The target is ribosomal RNA small subunit methyltransferase G from Bacteroidota, or possibly one domain of it: MDLILKYFPELTSQQIKHFEQLMLILPRLNERVNVISRKDIAYLEERHILHSLSIAKLLRFDSNARVLDVGTGGGFPGIPLALMFPEASFTLVDSIRKKISLVSEIVEELNLKNVTPVNQRMEQLNLKADFVVSRAVTAFPKLHLWTQKLIEPGSGQSMPNGLISLKGGDLNKELMPFKQQVEVFPLSSWYEESFFSTKMIVYLKK

The starting design was a 78-residue minibinder: RRFFRRESRRHPREGRMFLEFADWFRREYGEDVLRRYVGGSDDAYDPLFEFFLRFARANGGNFTLQEFRDYFVEMFLQ

The two are predicted to dock like this:
């Protein structure tokens, strides 16, 4: 919890409790299903939770904002964002049943009212959102192709509605068709830890 | 109205190139795979043609169909 509080000292007591509960229950639930590797679970706070929360450094979701997390995996970035923004609505989608079962158990144990897990392929989604967030390995052009129709035009108080993707490494080829339209935000602008030195947020407004 | 029909009239060279891409894609991967990317009957070609125009604009119109084919395979089919 010290690492999250380093960057988010304004968290409420209820939010701190939720993040502590998440860090307690997720390793236990994951033992049964192994959605996150044992090596990777040892870095849960830094590499999954704090990484997901970098989106909260970029923007704040309005009350009643509809946020869609495609390829959520073990619930990232969707679960940490849902704890940060309890008045926004989060739909967490993954095509793999085992991953959504894990997410559903987290939602139940934390009694989260603002999270809806969905077992479906992103290509088959028929819903509306203000923002799509993703940490999935899906290439940005493919993510954009299937999700842009789901994003309503408009703007929150913080930023226009759009697509927000957590990416890393060399993105020149992947982003070439979008290079004049995307904004890229290095996580090292906010976070000191070396894990984040190659990590970025890619934002494309609707 | 349909995005492809509207925009191919505004960009007739790109419209023709895209139809050649679609013919190639159909031959290589089949009609069923192509339909995943072109949407329903009312919006045939629309999402994929929108991406094609984005790719074309990013290259200033200076690219070959083979370059687009290779990019598409890498980004969408792998």

The site centred on two stretches of the target, Ala139 to Gln148 and Lys173 to Gln181. Their Pro141, Leu145, Trp146, Met176, Pro177 and Phe178 offered a hydrophobic surface, with charged residues close by. The binder met it with helices 3, 4 and 5, and every mutation below was made in the binder. All the structures and binding effects described here were computed, not measured.

## Candidate 1: Arg54 to Pro, Glu74 to Asp

Arg54, in helix 4, lay against the target's Pro177 and Phe178 and hydrogen-bonded to Gln181. Glu74, in helix 5, formed a salt bridge with target Lys173. With both mutations, the binder was expected to bind far less tightly than the starting design. It could not be placed reliably on the target. Proline probably disrupted helix 4, though the shorter aspartate may also have contributed.

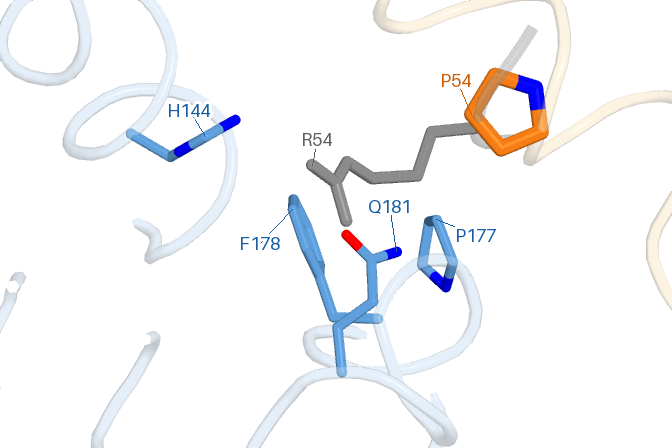
Arg54 to Pro, with the old side chain in gray, the new one in orange, and target His144, Pro177, Phe178 and Gln181 in blue. Here and below, any dashes link polar atoms that lie close in one sampled model; a bond that most other predictions lack is treated as absent in the text.

## Candidate 2: Glu50 to Asp, Phe76 to Tyr

Glu50, in helix 4, grazed target Gln148. Phe76, in helix 5, rested on the target's Pro141, Lys142 and Leu145, its backbone hydrogen-bonded to Lys142. Judged against the running best, this variant's predicted hold was far looser. Asp50 stayed peripheral, while Tyr76 kept the packing and bonded to the backbone of Pro141. Binder Asn59 and Met75 each lost a contact. The added hydroxyl may have fitted poorly, but the pair could not isolate it.

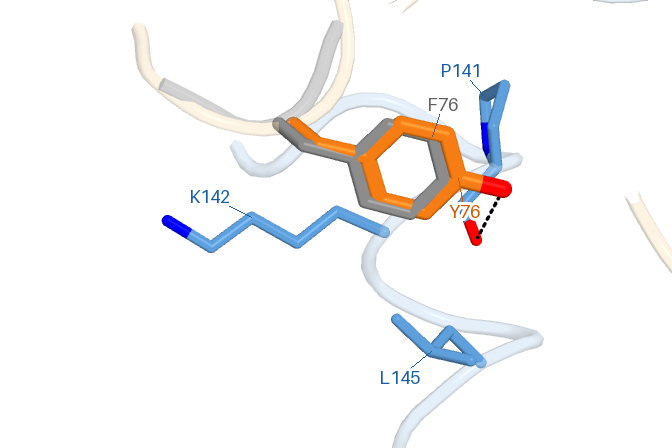
Phe76 to Tyr beside target Pro141, Lys142 and Leu145.

## Candidate 3: Tyr71 to His

Tyr71, in helix 5, touched the target's Pro141, Lys173 and Pro177 and hydrogen-bonded to the backbone of Lys173 and Glu174. The histidine variant showed a large loss in computed affinity, and no dependable binding arrangement emerged. The smaller ring probably could not supply both the packing and the reach to that backbone.

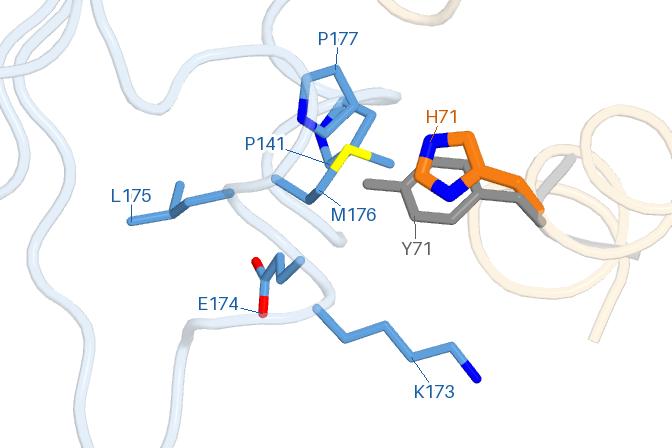
Tyr71 to His, laid onto the earlier design's pose, with target Pro141, Lys173, Glu174 and Pro177.

## Candidate 4: Leu34 to Tyr

Leu34, in helix 3, had no lasting contact with the target. With tyrosine there, the binder was expected to bind more tightly, and this became the running best. Tyr34 made no lasting contact either, so the interface did not explain the gain. An effect on the binder's own fold is one possibility.

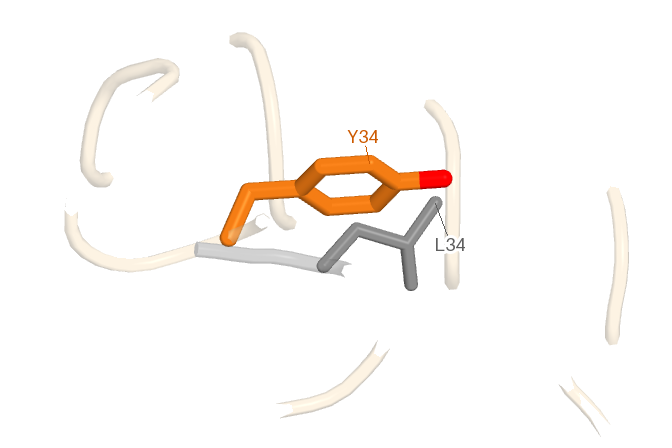
Leu34 to Tyr, with no target residue near enough to be drawn.

## Candidate 5: Pro47 to Ala

Pro47, in helix 4, only brushed target Leu145. Against the running best, the alanine variant's modelled grip was looser. Ala47 lightly touched Leu145 and Gln148, while the binder's Tyr37 lost its packing on Leu145. In this design, the proline may have helped position the neighbouring helix.

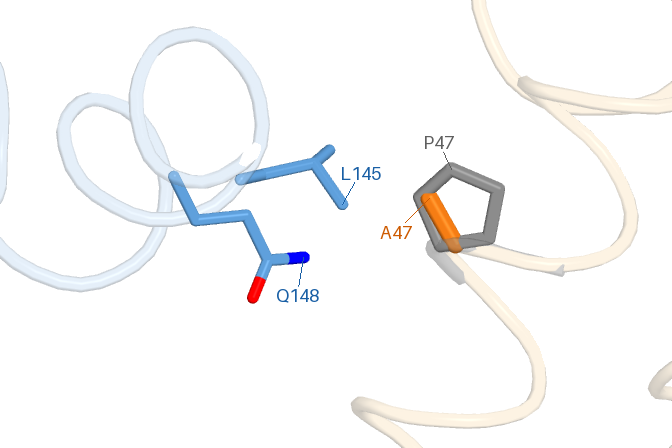
Pro47 to Ala near target Leu145 and Gln148.

## Candidate 6: Tyr71 to Leu

Leucine replaced the ring that lay against target Pro141, Lys173 and Pro177 and bonded to the target's backbone. The prediction was a loss in affinity. Leu71 touched only Lys173 and made no hydrogen bonds. Binder Ala58 and Asn59 also lost contacts, and new ones from Asp42 and Ala44 around target Trp146 apparently did not compensate. Hydrophobicity alone seemed insufficient at position 71.

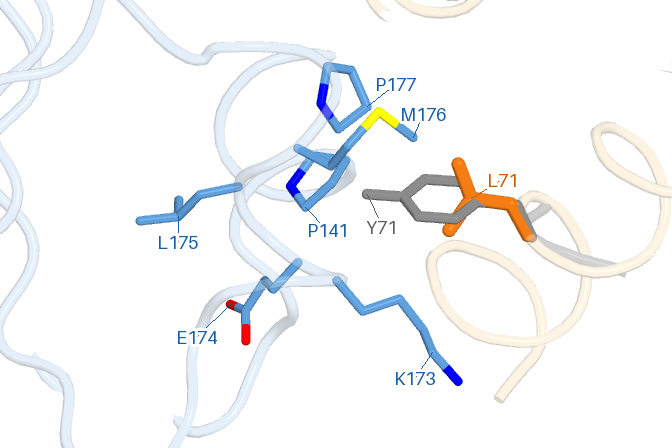
Tyr71 to Leu among target Pro141, Lys173, Glu174 and Pro177.

## Candidate 7: Arg36 to Met

Arg36, in helix 3, held its positive charge near another, the target's Arg121. With methionine in its place, the binder was expected to bind much less tightly. The complex could not be modelled with confidence. Removing a repulsion would ordinarily help, so the contacts left this result unexplained.

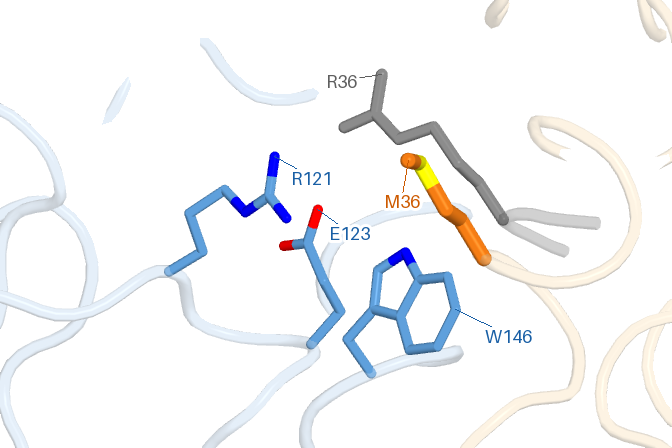
Arg36 to Met, laid onto the earlier design's pose, with target Arg121, Glu123 and Trp146.

## Candidate 8: Glu50 to Asn, Arg54 to Ile

Glu50 skimmed target Gln148, while Arg54 covered the target's Pro177 and Phe178 and bonded to Gln181. This variant's predicted hold was about as firm as that of the running best, which stayed in place. Asn50 grazed target His144, and Ile54 kept both packing contacts without the hydrogen bond. That suggested arginine's nonpolar stem mattered more than its charged tip.

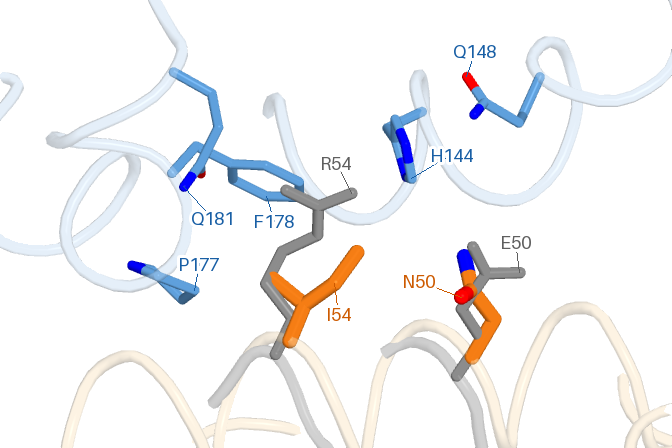
Arg54 to Ile and Glu50 to Asn, with target His144, Gln148, Pro177, Phe178 and Gln181.

## Candidate 9: Phe55 to Val, Ala58 to Phe

Both helix 4 residues leaned on target Met176, and Ala58 also met Pro177. Modelled against the target, the variant lost affinity. Val55 touched Pro177 instead of Met176, and Phe58 reached Met176 and Lys179. Binder Asn59 lost Met176, while Tyr71 traded Pro141 for it. Moving the bulk along the helix seemed to unsettle the surrounding fit, though either mutation could have been responsible.

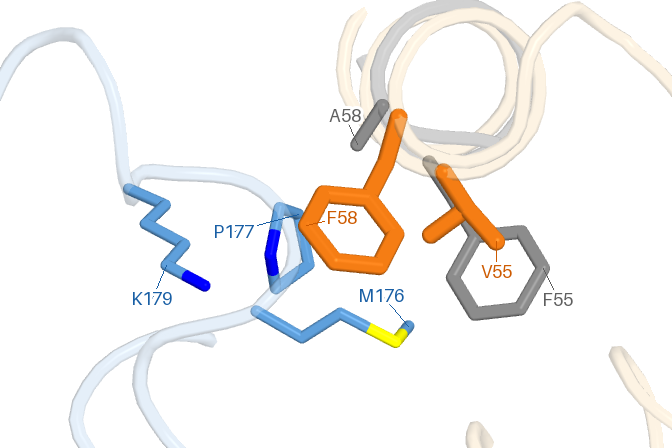
Ala58 to Phe and Phe55 to Val beside target Met176, Pro177 and Lys179.

## Candidate 10: Tyr37 to Gln, Tyr71 to Arg

Tyr37, in helix 3, sat against the target's Leu145 and Trp146, while Tyr71 spanned its Pro141, Lys173 and Pro177. With both replaced, the binder was expected to bind far less tightly, and its position became uncertain. Two aromatic rings had given way to flexible polar chains, and arginine may also have been repelled by Lys173.

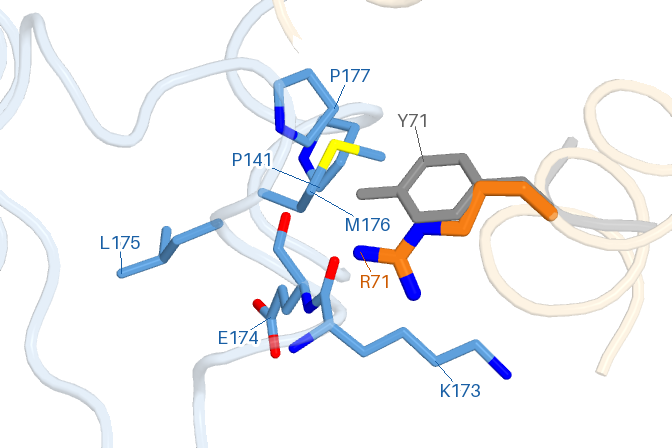
Tyr71 to Arg, laid onto the earlier design's pose, with target Pro141, Lys173, Glu174 and Pro177.

## Candidate 11: Glu50 to Gln, Arg54 to Met

These mutations altered Glu50, at the fringe near target Gln148, and Arg54, the partner of target Pro177, Phe178 and Gln181. The computed hold was neither clearly firmer nor looser than that of the running best, and neither mutation was kept. Gln50 still grazed Gln148, and Met54 packed only against Phe178. Again, the bond to Gln181 looked dispensable.

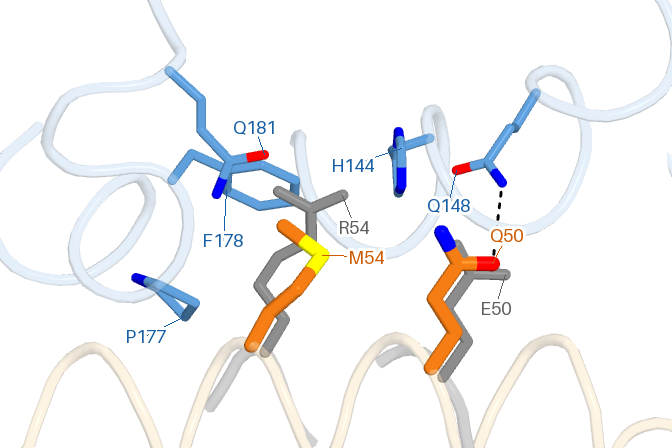
Arg54 to Met and Glu50 to Gln, with target Gln148, Pro177, Phe178 and Gln181.

## Candidate 12: Glu74 to Trp, Met75 to Tyr

In helix 5, Glu74 paired with target Lys173, and Met75 nestled among the target's Ala139, Pro141, Lys173 and Glu174. The result was a large predicted loss in affinity. Tyr75 kept those neighbours and added a hydrogen bond to the backbone of Glu174. Trp74, however, found no stable contact, and binder Tyr71 stopped packing on Lys173. Losing the salt bridge was a plausible cause, as was crowding by the larger rings.

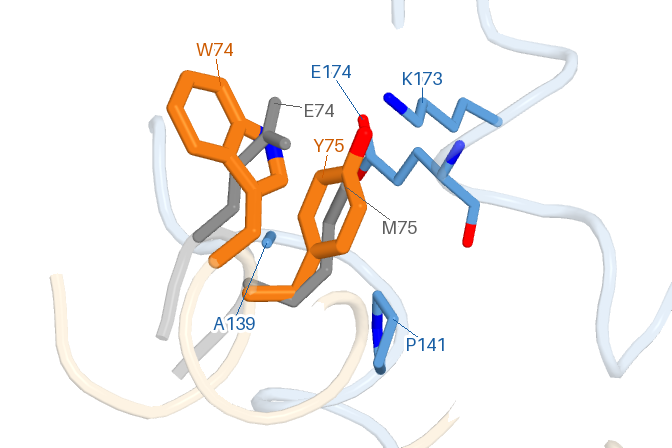
Met75 to Tyr and Glu74 to Trp, with target Ala139, Pro141, Lys173 and Glu174.

## Candidate 13: Phe51 to Gln

Phe51, in helix 4, bridged both stretches of the site through target Pro141, Pro177 and Phe178. With glutamine there, the binder was expected to bind much less tightly. No reliable complex was found. A polar amide was probably a poor substitute for a phenyl ring among these nonpolar residues.

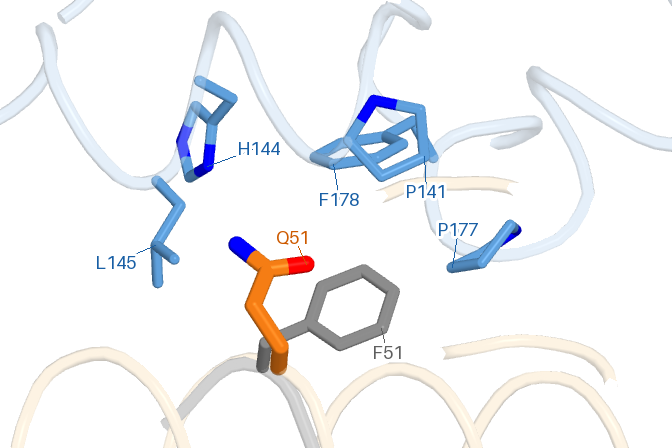
Phe51 to Gln, laid onto the earlier design's pose, with target Pro141, Leu145, Pro177 and Phe178.

## Candidate 14: Phe25 to Leu, Arg36 to Glu

Phe25, in helix 2, made no consistent target contact, and Arg36 faced the like charge of target Arg121. Judged against the running best, the variant's predicted hold was firmer, and both mutations were carried forward. Leu25 stayed off the interface. Glu36 formed a salt bridge with Arg121 and lay against target Trp146, although it also approached the negative Glu123. Since methionine had fared badly here, the new attraction is a likelier explanation than simple relief of repulsion, but Leu25 may share the credit.

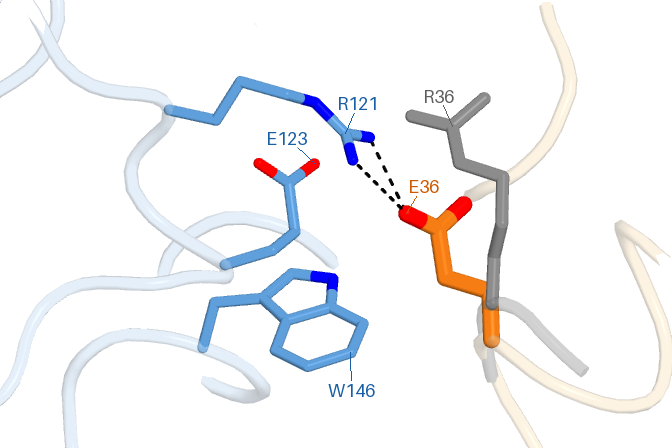
Arg36 to Glu beside target Arg121, Glu123 and Trp146.

## Candidate 15: Phe76 to Tyr

This time the ring resting on target Pro141, Lys142 and Leu145 was changed alone. Computed affinity fell sharply. Tyr76 kept the packing and the backbone bond to Lys142, and even added a bond to the backbone of Pro141, so the contacts did not account for the loss. Taking the hydroxyl out of water may have cost more than its new bond returned.

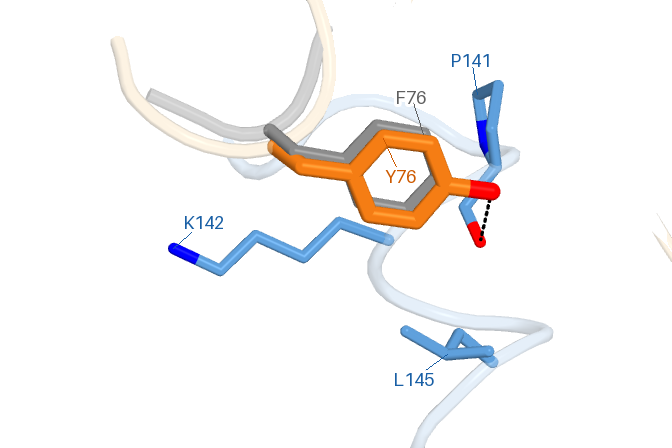
Phe76 to Tyr with target Pro141, Lys142 and Leu145.

## Candidate 16: Phe55 to Ile, Tyr71 to Arg

Phe55 rested on target Met176, and Tyr71 both packed against the target and bonded to its backbone at Lys173 and Glu174. With these mutations, the binder was expected to bind far less tightly. Its placement was again unreliable. The share due to Ile55 was unknown, but every variant lacking Tyr71 had done worse.

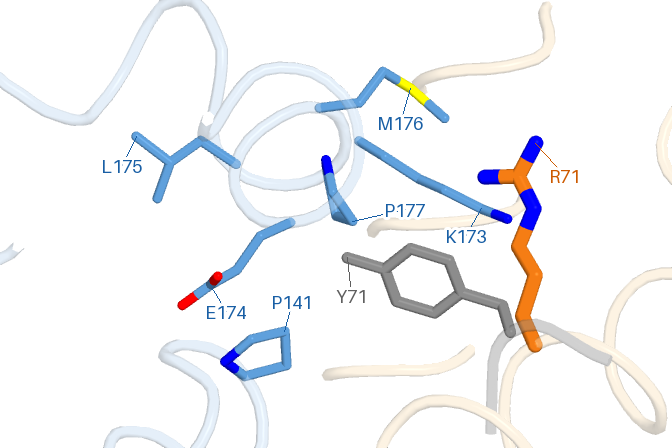
Tyr71 to Arg near target Pro141, Lys173, Glu174, Met176 and Pro177.

## Candidate 17: Pro47 to Ala, Gly60 to Asn

In the running best, Pro47 now packed against target Leu145, while Gly60 sat in a loop without a lasting target contact. The variant's modelled hold was firmer, and both mutations were kept. Ala47 only brushed Leu145, Asn60 stayed off the target, and binder Glu50 lost a hydrogen bond to Gln148, none of which explained a gain. Alanine alone had hurt an earlier design, so either Asn60 or the intervening mutations may have made the difference.

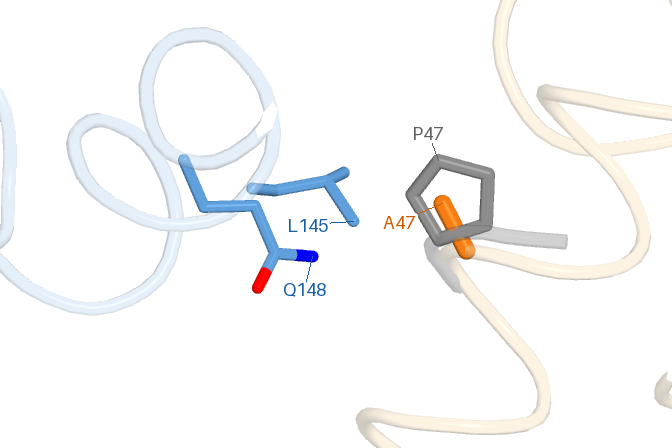
Pro47 to Ala beside target Leu145 and Gln148.

## Candidate 18: Phe76 to Glu

Glutamate replaced the ring that covered target Pro141, Lys142 and Leu145. The prediction was a large loss in affinity. Glu76 made backbone hydrogen bonds with Lys142 and still touched it and Leu145, but lost Pro141. Despite the nearby lysine, this spot seemed to favor a nonpolar ring over a negative charge.

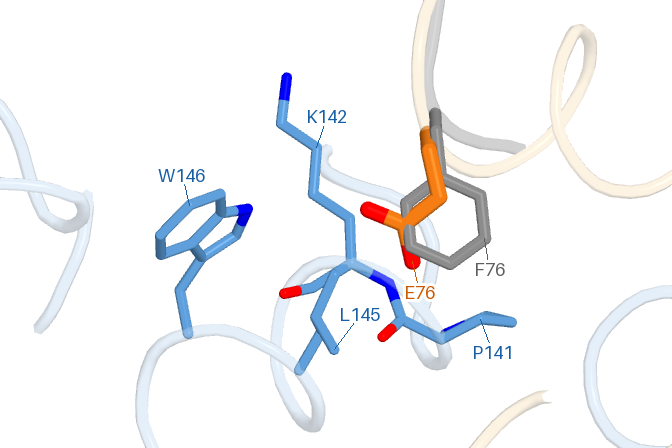
Phe76 to Glu with target Pro141, Lys142, Leu145 and Trp146.

## The final design

Candidate 17 was the best overall, with predicted binding far better than the start's. It carried Phe25 to Leu, Leu34 to Tyr, Arg36 to Glu, Pro47 to Ala and Gly60 to Asn.

Its sequence was: RRFFRRESRRHPREGRMFLEFADWLRREYGEDVYREYVGGSDDAYDALFEFFLRFARANNGNFTLQEFRDYFVEMFLQ

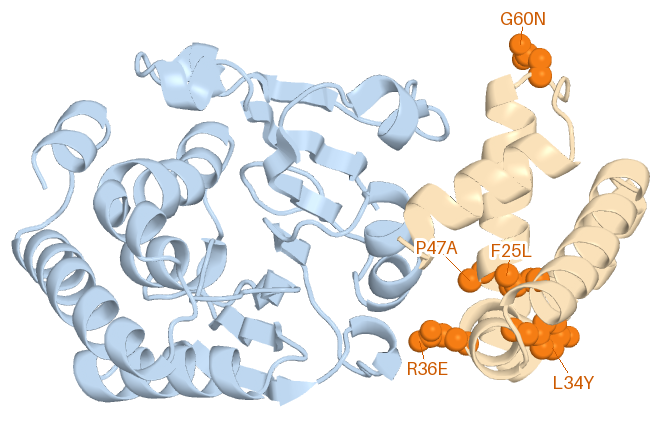
The final complex, with the target in pale blue, the binder in pale orange, and side chains that differ from the start as orange spheres.

## What this target wants

The predictions favored three aromatic binder residues around target Pro141: Phe51, which also met Pro177 and Phe178; Tyr71, which bonded to the backbone of Lys173 and Glu174; and Phe76, against Lys142 and Leu145. The binder's Tyr37, Leu48, Phe55, Ala58 and Met75 extended this largely nonpolar surface, though none was tested alone.

The favored design also set two acids against target bases, Glu36 at Arg121 and Glu74 at Lys173, with the support for each coming from paired mutations. Binder position 54 accepted arginine, isoleucine or methionine, all able to pack on target Phe178, and position 50 tolerated neutral amides. The gain from Tyr34 suggested that residues off the interface matter too.

The predictions argued against replacing Tyr71 or adding polarity at binder positions 51 and 76, where even a hydroxyl on Phe76 was costly. They also disfavored methionine at 36 and the pairs that put proline at 54, moved bulk from 55 to 58, or placed large rings at 74 and 75.